A binder for this site on a hydrogenase maturation protease from unclassified Hydrogenophilales faced a mixed chemical problem: aromatic and aliphatic side chains to cover, with charged residues and exposed backbone groups among them. All structures were computed, and every effect on binding was a judgement on a modelled interface rather than a measurement.

Target sequence: MNATTLVVGLGNPILGDDGVGWRVAELVRANLDDPDVEVLCLSLGGLSLMEYLAGYRRAIIVDAMTTGATPGNLYSMSAREMDELCAQHTASVHDLSLSSALAFGRGVGLDLPEEIWVVGVEAQPEFDFGETLSEPVSQAVSAAASAVEAWLCRVNPPPPMP

Starting nanobody, numbered sequentially along the chain: QVQLVESGGGLVQAGASLRLSCAASGSISKYDIIRYGWYRQAPGKQRELVAAIRSGNGYTNYADSVKGRFTISRDRAKNMVYLQMNSLKPEDTAVYYCNFELQGRGYVLDSWGQGTQVTVSS

This is the structural model for those sequences.
Amino acid sequence: MNATTLVVGLGNPILGDDGVGWRVAELVRANLDDPDVEVLCLSLGGLSLMEYLAGYRRAIIVDAMTTGATPGNLYSMSAREMDELCAQHTASVHDLSLSSALAFGRGVGLDLPEEIWVVGVEAQPEFDFGETLSEPVSQAVSAAASAVEAWLCRVNPPPPMP
Amino acid sequence: QVQLVESGGGLVQAGASLRLSCAASGSISKYDIIRYGWYRQAPGKQRELVAAIRSGNGYTNYADSVKGRFTISRDRAKNMVYLQMNSLKPEDTAVYYCNFELQGRGYVLDSWGQGTQVTVSS
Repeated sequence: MNATTLVVGLGNPILGDDGVGWRVAELVRANLDDPDVEVLCLSLGGLSLMEYLAGYRRAIIVDAMTTGATPGNLYSMSAREMDELCAQHTASVHDLSLSSALAFGRGVGLDLPEEIWVVGVEAQPEFDFGETLSEPVSQAVSAAASAVEAWLCRVNPPPPMP
Repeated sequence: QVQLVESGGGLVQAGASLRLSCAASGSISKYDIIRYGWYRQAPGKQRELVAAIRSGNGYTNYADSVKGRFTISRDRAKNMVYLQMNSLKPEDTAVYYCNFELQGRGYVLDSWGQGTQVTVSS
């Protein structure tokens, strides 16, 4: 049985709030009992991330953001909308915009998902060394996980009841 | 600790088929398997990717030299990966290694087998 949906937590779990993507993804994994969904936690981005997305029909990415807004704020939008937001605020903590990496990956023949969604968590502007999330970001983890889970349900037809 | 053991290698004539298997044992249940791979190394050459398969969605990647002849498959429940090698050529002669990419808690690691010899005579 092949999963068609990927949940990816991005970030670095030893750089404070930059670890929030992993924390949210781990919570989603703990709550999830759906063989159609795979959950990964990765400390990479850009073109390297595209190899991990290949072969999935849809993906949702969870990552820290630094737009200057209040830490703990949540964003939930398409990858294209997220890139537009980040371009206005230089908020990306990764080397290459998500839309640019997707375009390049498709250009070299990777079978990338047609639908990519992003859940962002506003982080404190400077990442501290450590595994501890700041209080407002820590408090946002459950809400971010709920947003991921809602997206998983909203765009998938419900399976027949087991 | 995870241990990988390859099997199914041997000496065959050109045009023949072989099926390689790789089984994981030890602490494999501590990990989620991200990707299974087969690599090969001929004498005097660098180790090269032959085929890979993504655990979650079955997405495959093949070296150009083996496309259409080799097929990678996996059994997630048994923690096994296979390589069906058809239409073997002398150029396929190498030691074949299996590789599992594993997601641990807070890290990703590669586990490797010790290799199995495949020799294809003309």

In the starting complex, the binder's CDR1 placed I34 against target L40 and Y52 and paired D32 with target R29. CDR2 lay along the target's N terminus and its E51–Y56 stretch. In CDR3, E101 hydrogen-bonded to target Y52 and Q103 to the backbone of target C41, while framework R74 and R76 reached target N2 and E38, respectively. Each mutant was made from the best nanobody so far, the parent, and compared with it.

In our computational screen, G56T was predicted to weaken binding. This CDR2 glycine had formed a backbone-to-backbone hydrogen bond with target A3, and the mutant could not be placed reliably on the target. Such a close approach of two main chains may have left no room for a β-branched side chain.

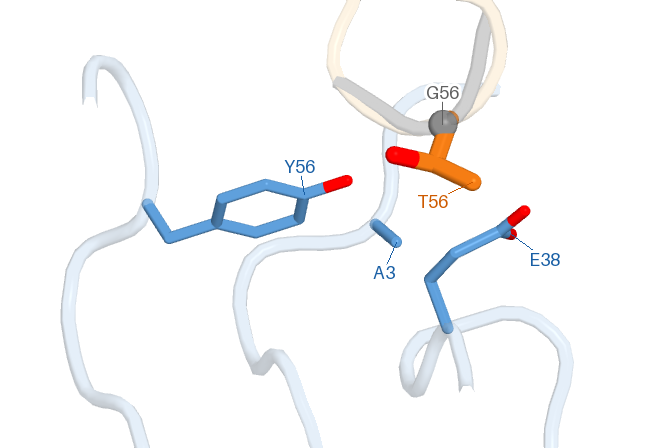
G56T laid onto the parent's pose near target A3, E38 and Y56, with the old side chain gray, the new one orange and target residues blue. These views use one predicted model apiece and draw its polar contacts as dashes; the text counts only contacts that most of the models share.

G56I+Y59V was predicted to be a poorer binder. Besides replacing the same glycine, it removed a CDR2 ring that had rested on target A54 and G55. No dependable binding mode emerged, and either crowding or lost packing could have been responsible.

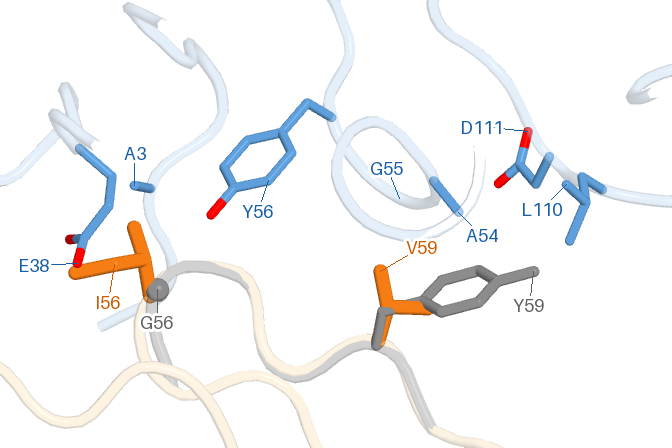
G56I+Y59V laid onto the parent's pose near target A3, A54, G55 and D111.

From what the model said, Y107V likely diminished binding. The mutant's position on the target became uncertain. The CDR3 tyrosine had only grazed target W22, so its contacts did not explain the result.

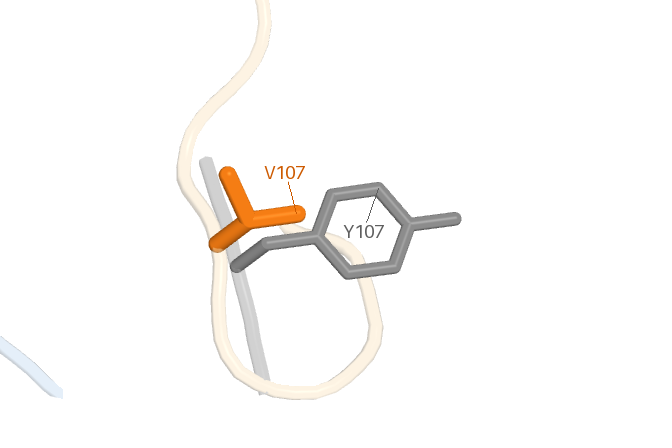
Y107V laid onto the parent's pose, with no target residue close enough to draw.

N57K was predicted to disfavor complex formation. The CDR2 asparagine had hydrogen-bonded through its backbone to target N2, bonded to the backbone of target A54 and G55, and nestled against G55 and Y56. Lysine gave no well-defined complex, suggesting that a long, charged chain could not stand in for a compact amide against this loop.

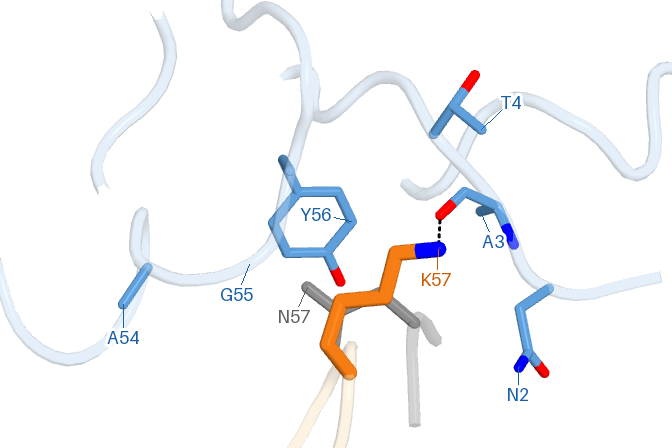
N57K beside target N2, A54, G55 and Y56.

The screen predicted weaker binding for R35S+N57G, with no reliable pose. R35 in CDR1 had held no steady target contact, which made loss of the N57 amide the more obvious suspect, but the two edits were not separated.

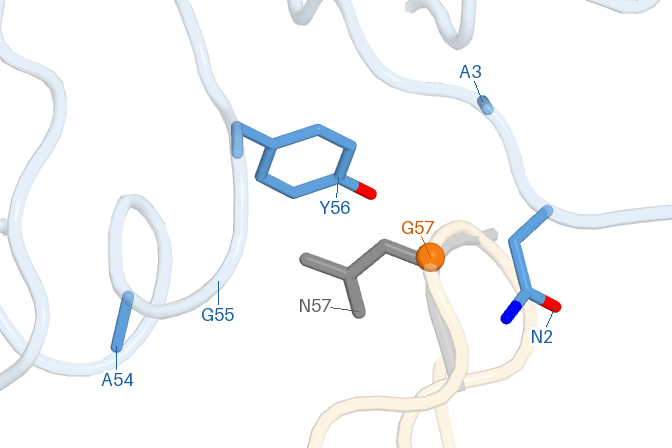
N57G laid onto the parent's pose near target N2, A54, G55 and Y56.

R35M+N57S was probably a worse binder, as modelled, and its placement was also unresolved. Serine can form hydrogen bonds but may have been too short to reach the target backbone as asparagine had. A cost from replacing binder R35 remained possible.

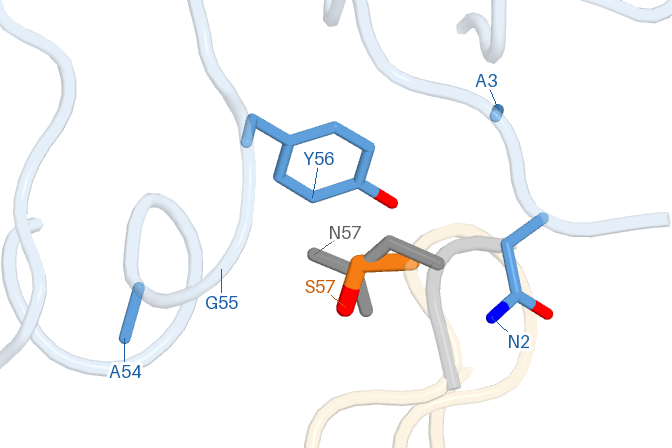
N57S beside target N2, A54, G55 and Y56.

According to the model, R54L likely enhanced binding greatly. The CDR2 arginine had lain against target Y52 and hydrogen-bonded to the backbone of E51, both helical residues. Leucine kept the packing and gave up that bond, while binder R35 gained a salt bridge to target E51 and binder Y59 a hydrogen bond to the backbone of target D111. A nonpolar side chain plausibly suited the tyrosine ring, and removing a positive charge may have let R35 approach E51. This mutant became the parent.

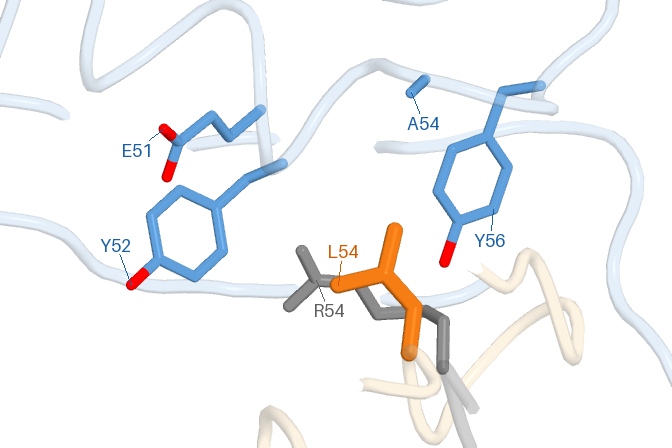
R54L beside target E51, Y52, A54 and Y56.

L54M was expected to disfavor complex formation. Methionine still leaned on target Y52, binder N57 gained a hydrogen bond to the backbone of target G55, and binder E101 gained packing against Y52. These contacts did not account for the decline, though branched leucine may have fitted the ring more snugly than flexible methionine.

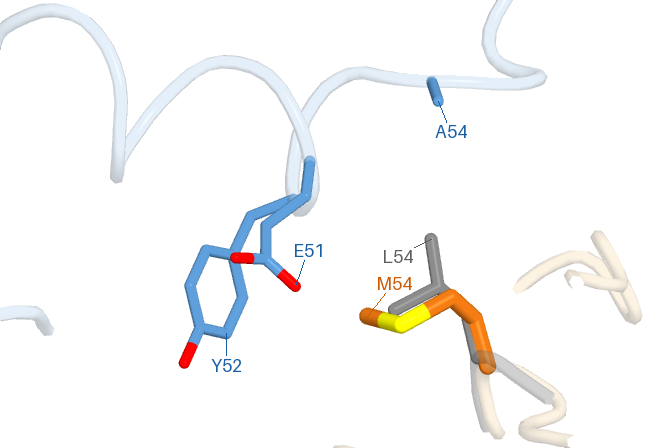
L54M beside target E51, Y52 and A54.

In the screen, E101D was predicted to weaken binding sharply. The shorter CDR3 acid still hydrogen-bonded to target Y52, but binder N57 lost its packing against target G55. Keeping the bond with one less methylene may have pulled the interface out of alignment, although the visible change was small for so large an effect.

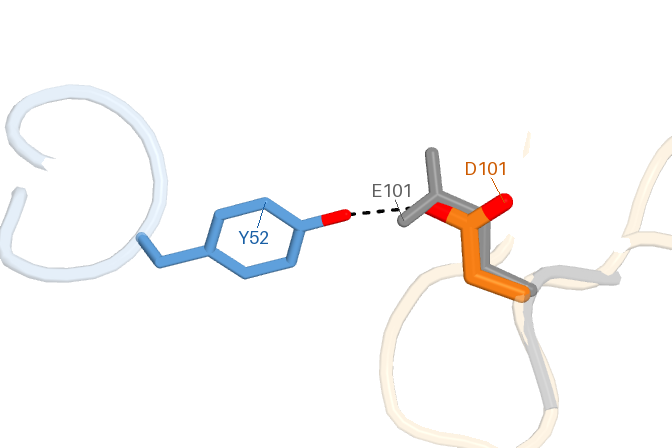
E101D beside target Y52.

I34W+G106V was computed to be a much worse binder, with no trustworthy pose. Binder I34 had fitted against target L40 and Y52, whereas G106 in CDR3 had merely brushed target P13 and W22. Tryptophan may have been too bulky for the space between strand and helix, but valine could also have strained CDR3.

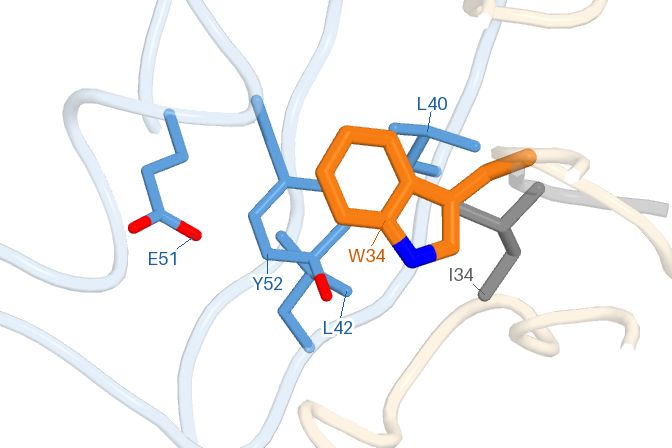
I34W laid onto the parent's pose near target L40, L42, E51 and Y52.

By the model's account, R35D+V108A likely diminished binding severely, and the complex was poorly defined. The first edit put an acid where binder R35 had been paired with target E51, and the second trimmed a CDR3 valine that had lightly touched target W22 and C41. Charge repulsion was a reasonable explanation, though neither edit was tested alone.

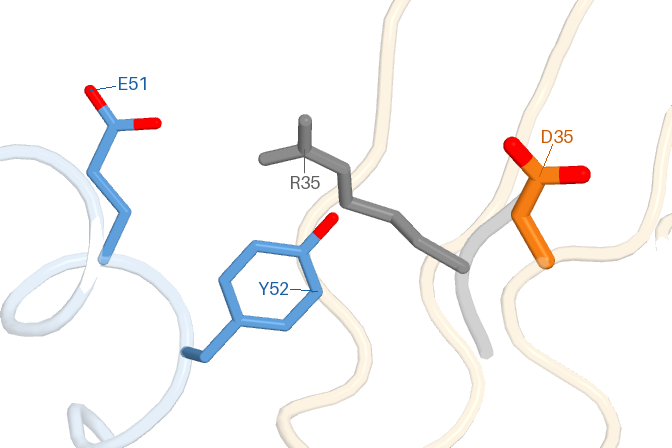
R35D beside target E51 and Y52.

L54K was predicted to strongly disfavor complex formation. Lysine retained packing against target Y52 and added hydrogen bonds to the backbone of E51, Y52 and A54. However, binder R35 lost its salt bridge to target E51, and binder Y59 its bond to target D111. Both had also been absent with arginine here, suggesting that a cation at position 54 made local bonds at the expense of more valuable ones nearby.

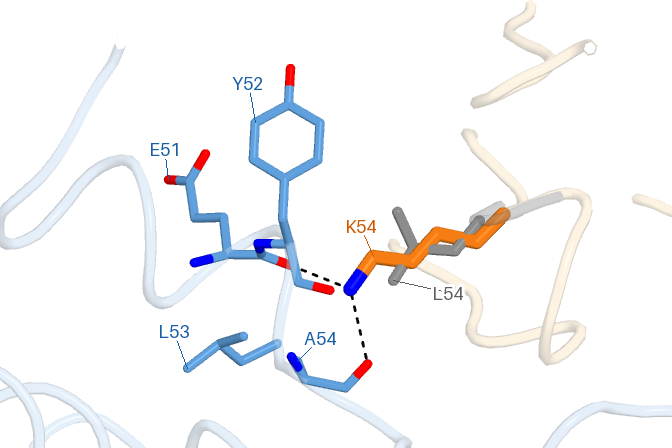
L54K beside target E51, Y52, L53 and A54.

Our screen predicted that D32Q+Y107N would strengthen binding. At binder position 32, the salt bridge to target R29 gave way to hydrogen bonds with R29, E38 and the backbone of V39. A neutral amide, able to donate and accept, may have suited this mix of charges better than an acid. Binder N107 skimmed target W22 as tyrosine had, while binder V108 settled against that ring. The credit could not be divided, and both edits passed into the new parent.

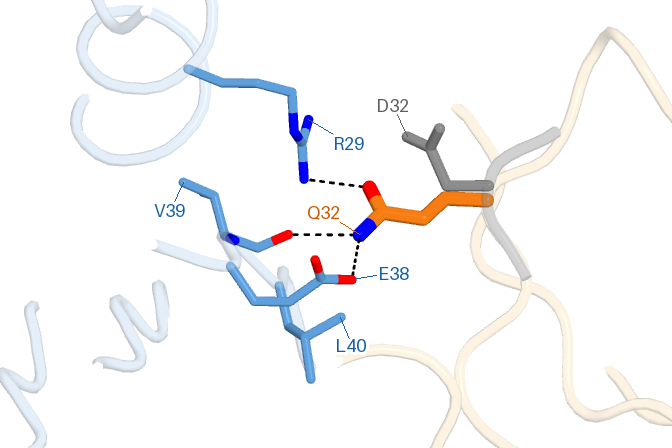
D32Q beside target R29, E38, V39 and L40.

N57I+N107L was, by prediction, a far poorer binder and could not be positioned with confidence. Isoleucine lacked the amide that had let binder N57 bond to the backbone of target A54, consistent with the earlier losses at this position. Binder N107 had scarcely met target W22, but the Y107V result cautioned against assuming that its replacement was harmless.

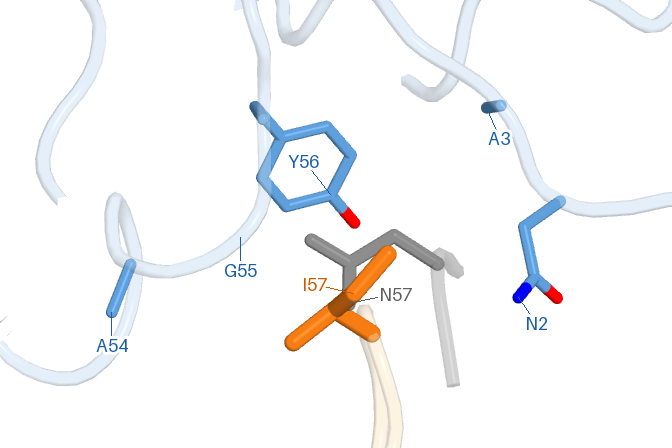
N57I beside target N2, A54, G55 and Y56.

From what the model said, G106R likely enhanced binding. Where glycine had made only glancing contact with target P13 and W22, arginine lay along target E131 and formed a salt bridge with it. Binder E101, Q103 and V108 also gained packing against target Y52, W22 and L42, respectively, as though the new ion pair had drawn CDR3 onto the surface. The edit was carried into the parent.

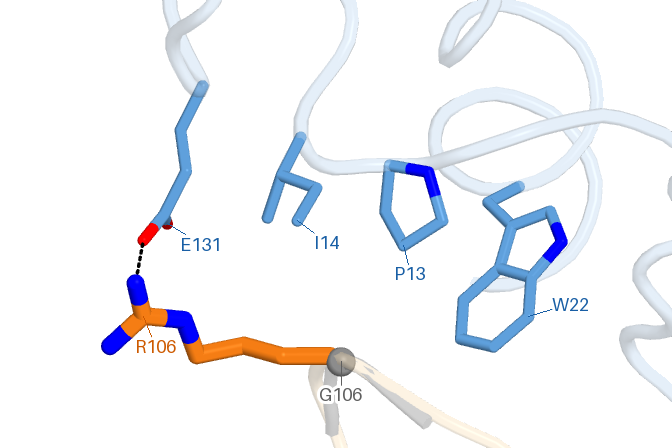
G106R beside target P13, I14, W22 and E131.

V108I was predicted to leave complex formation essentially unaffected. Isoleucine covered target W22 and L42 as valine had. Binder R106 gained packing against target P13 and a salt bridge to target E26, but also came near the like charge of target R23, so gains and costs may have cancelled. The parent was retained.

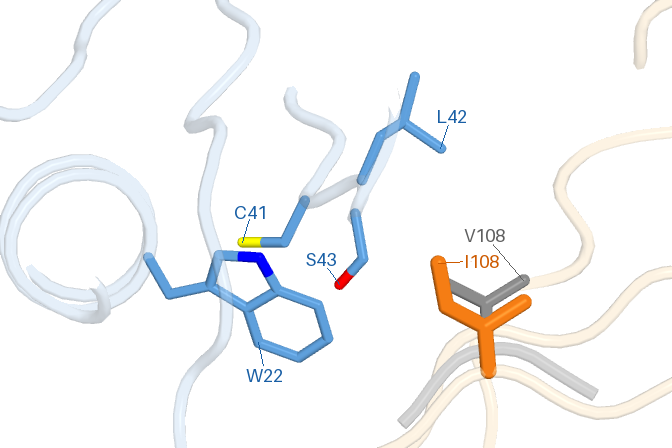
V108I beside target W22, C41, L42 and S43.

The best design overall was D32Q+R54L+G106R+Y107N, which had a confidently modelled interface and was predicted to bind far better than the starting nanobody.

Final sequence: QVQLVESGGGLVQAGASLRLSCAASGSISKYQIIRYGWYRQAPGKQRELVAAILSGNGYTNYADSVKGRFTISRDRAKNMVYLQMNSLKPEDTAVYYCNFELQGRRNVLDSWGQGTQVTVSS

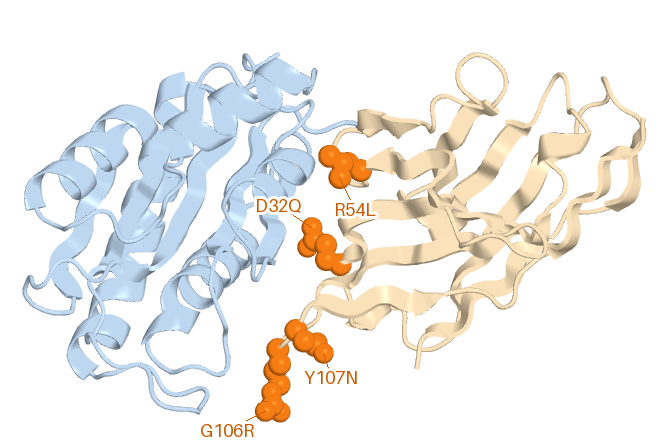
The whole final complex, with the target pale blue, the binder pale orange and the side chains that differ from the start as orange spheres.

The predictions favored a binder that surrounded target Y52 with aliphatic I34 and L54, a full-length glutamate at 101, and R35 paired with target E51. Against the target's N terminus and neighboring loops, they favored keeping binder G56, N57 and Y59, which combined close packing with hydrogen bonds to backbone. In CDR3, they favored arginine at 106 to reach target E131, with Q103 and either valine or isoleucine at 108 covering target W22. Amides at binder 32 and 107 were supported only as a pair, and in the final complex Q32 simply packed against target R29. The edits to avoid in the binder were a positive charge or, less severely, methionine at 54, a shorter acid at 101, β-branching at 56, valine at 107 and replacement of N57. Bulk at 34 and an acid at 35 also looked unfavorable, although that evidence came only from paired edits.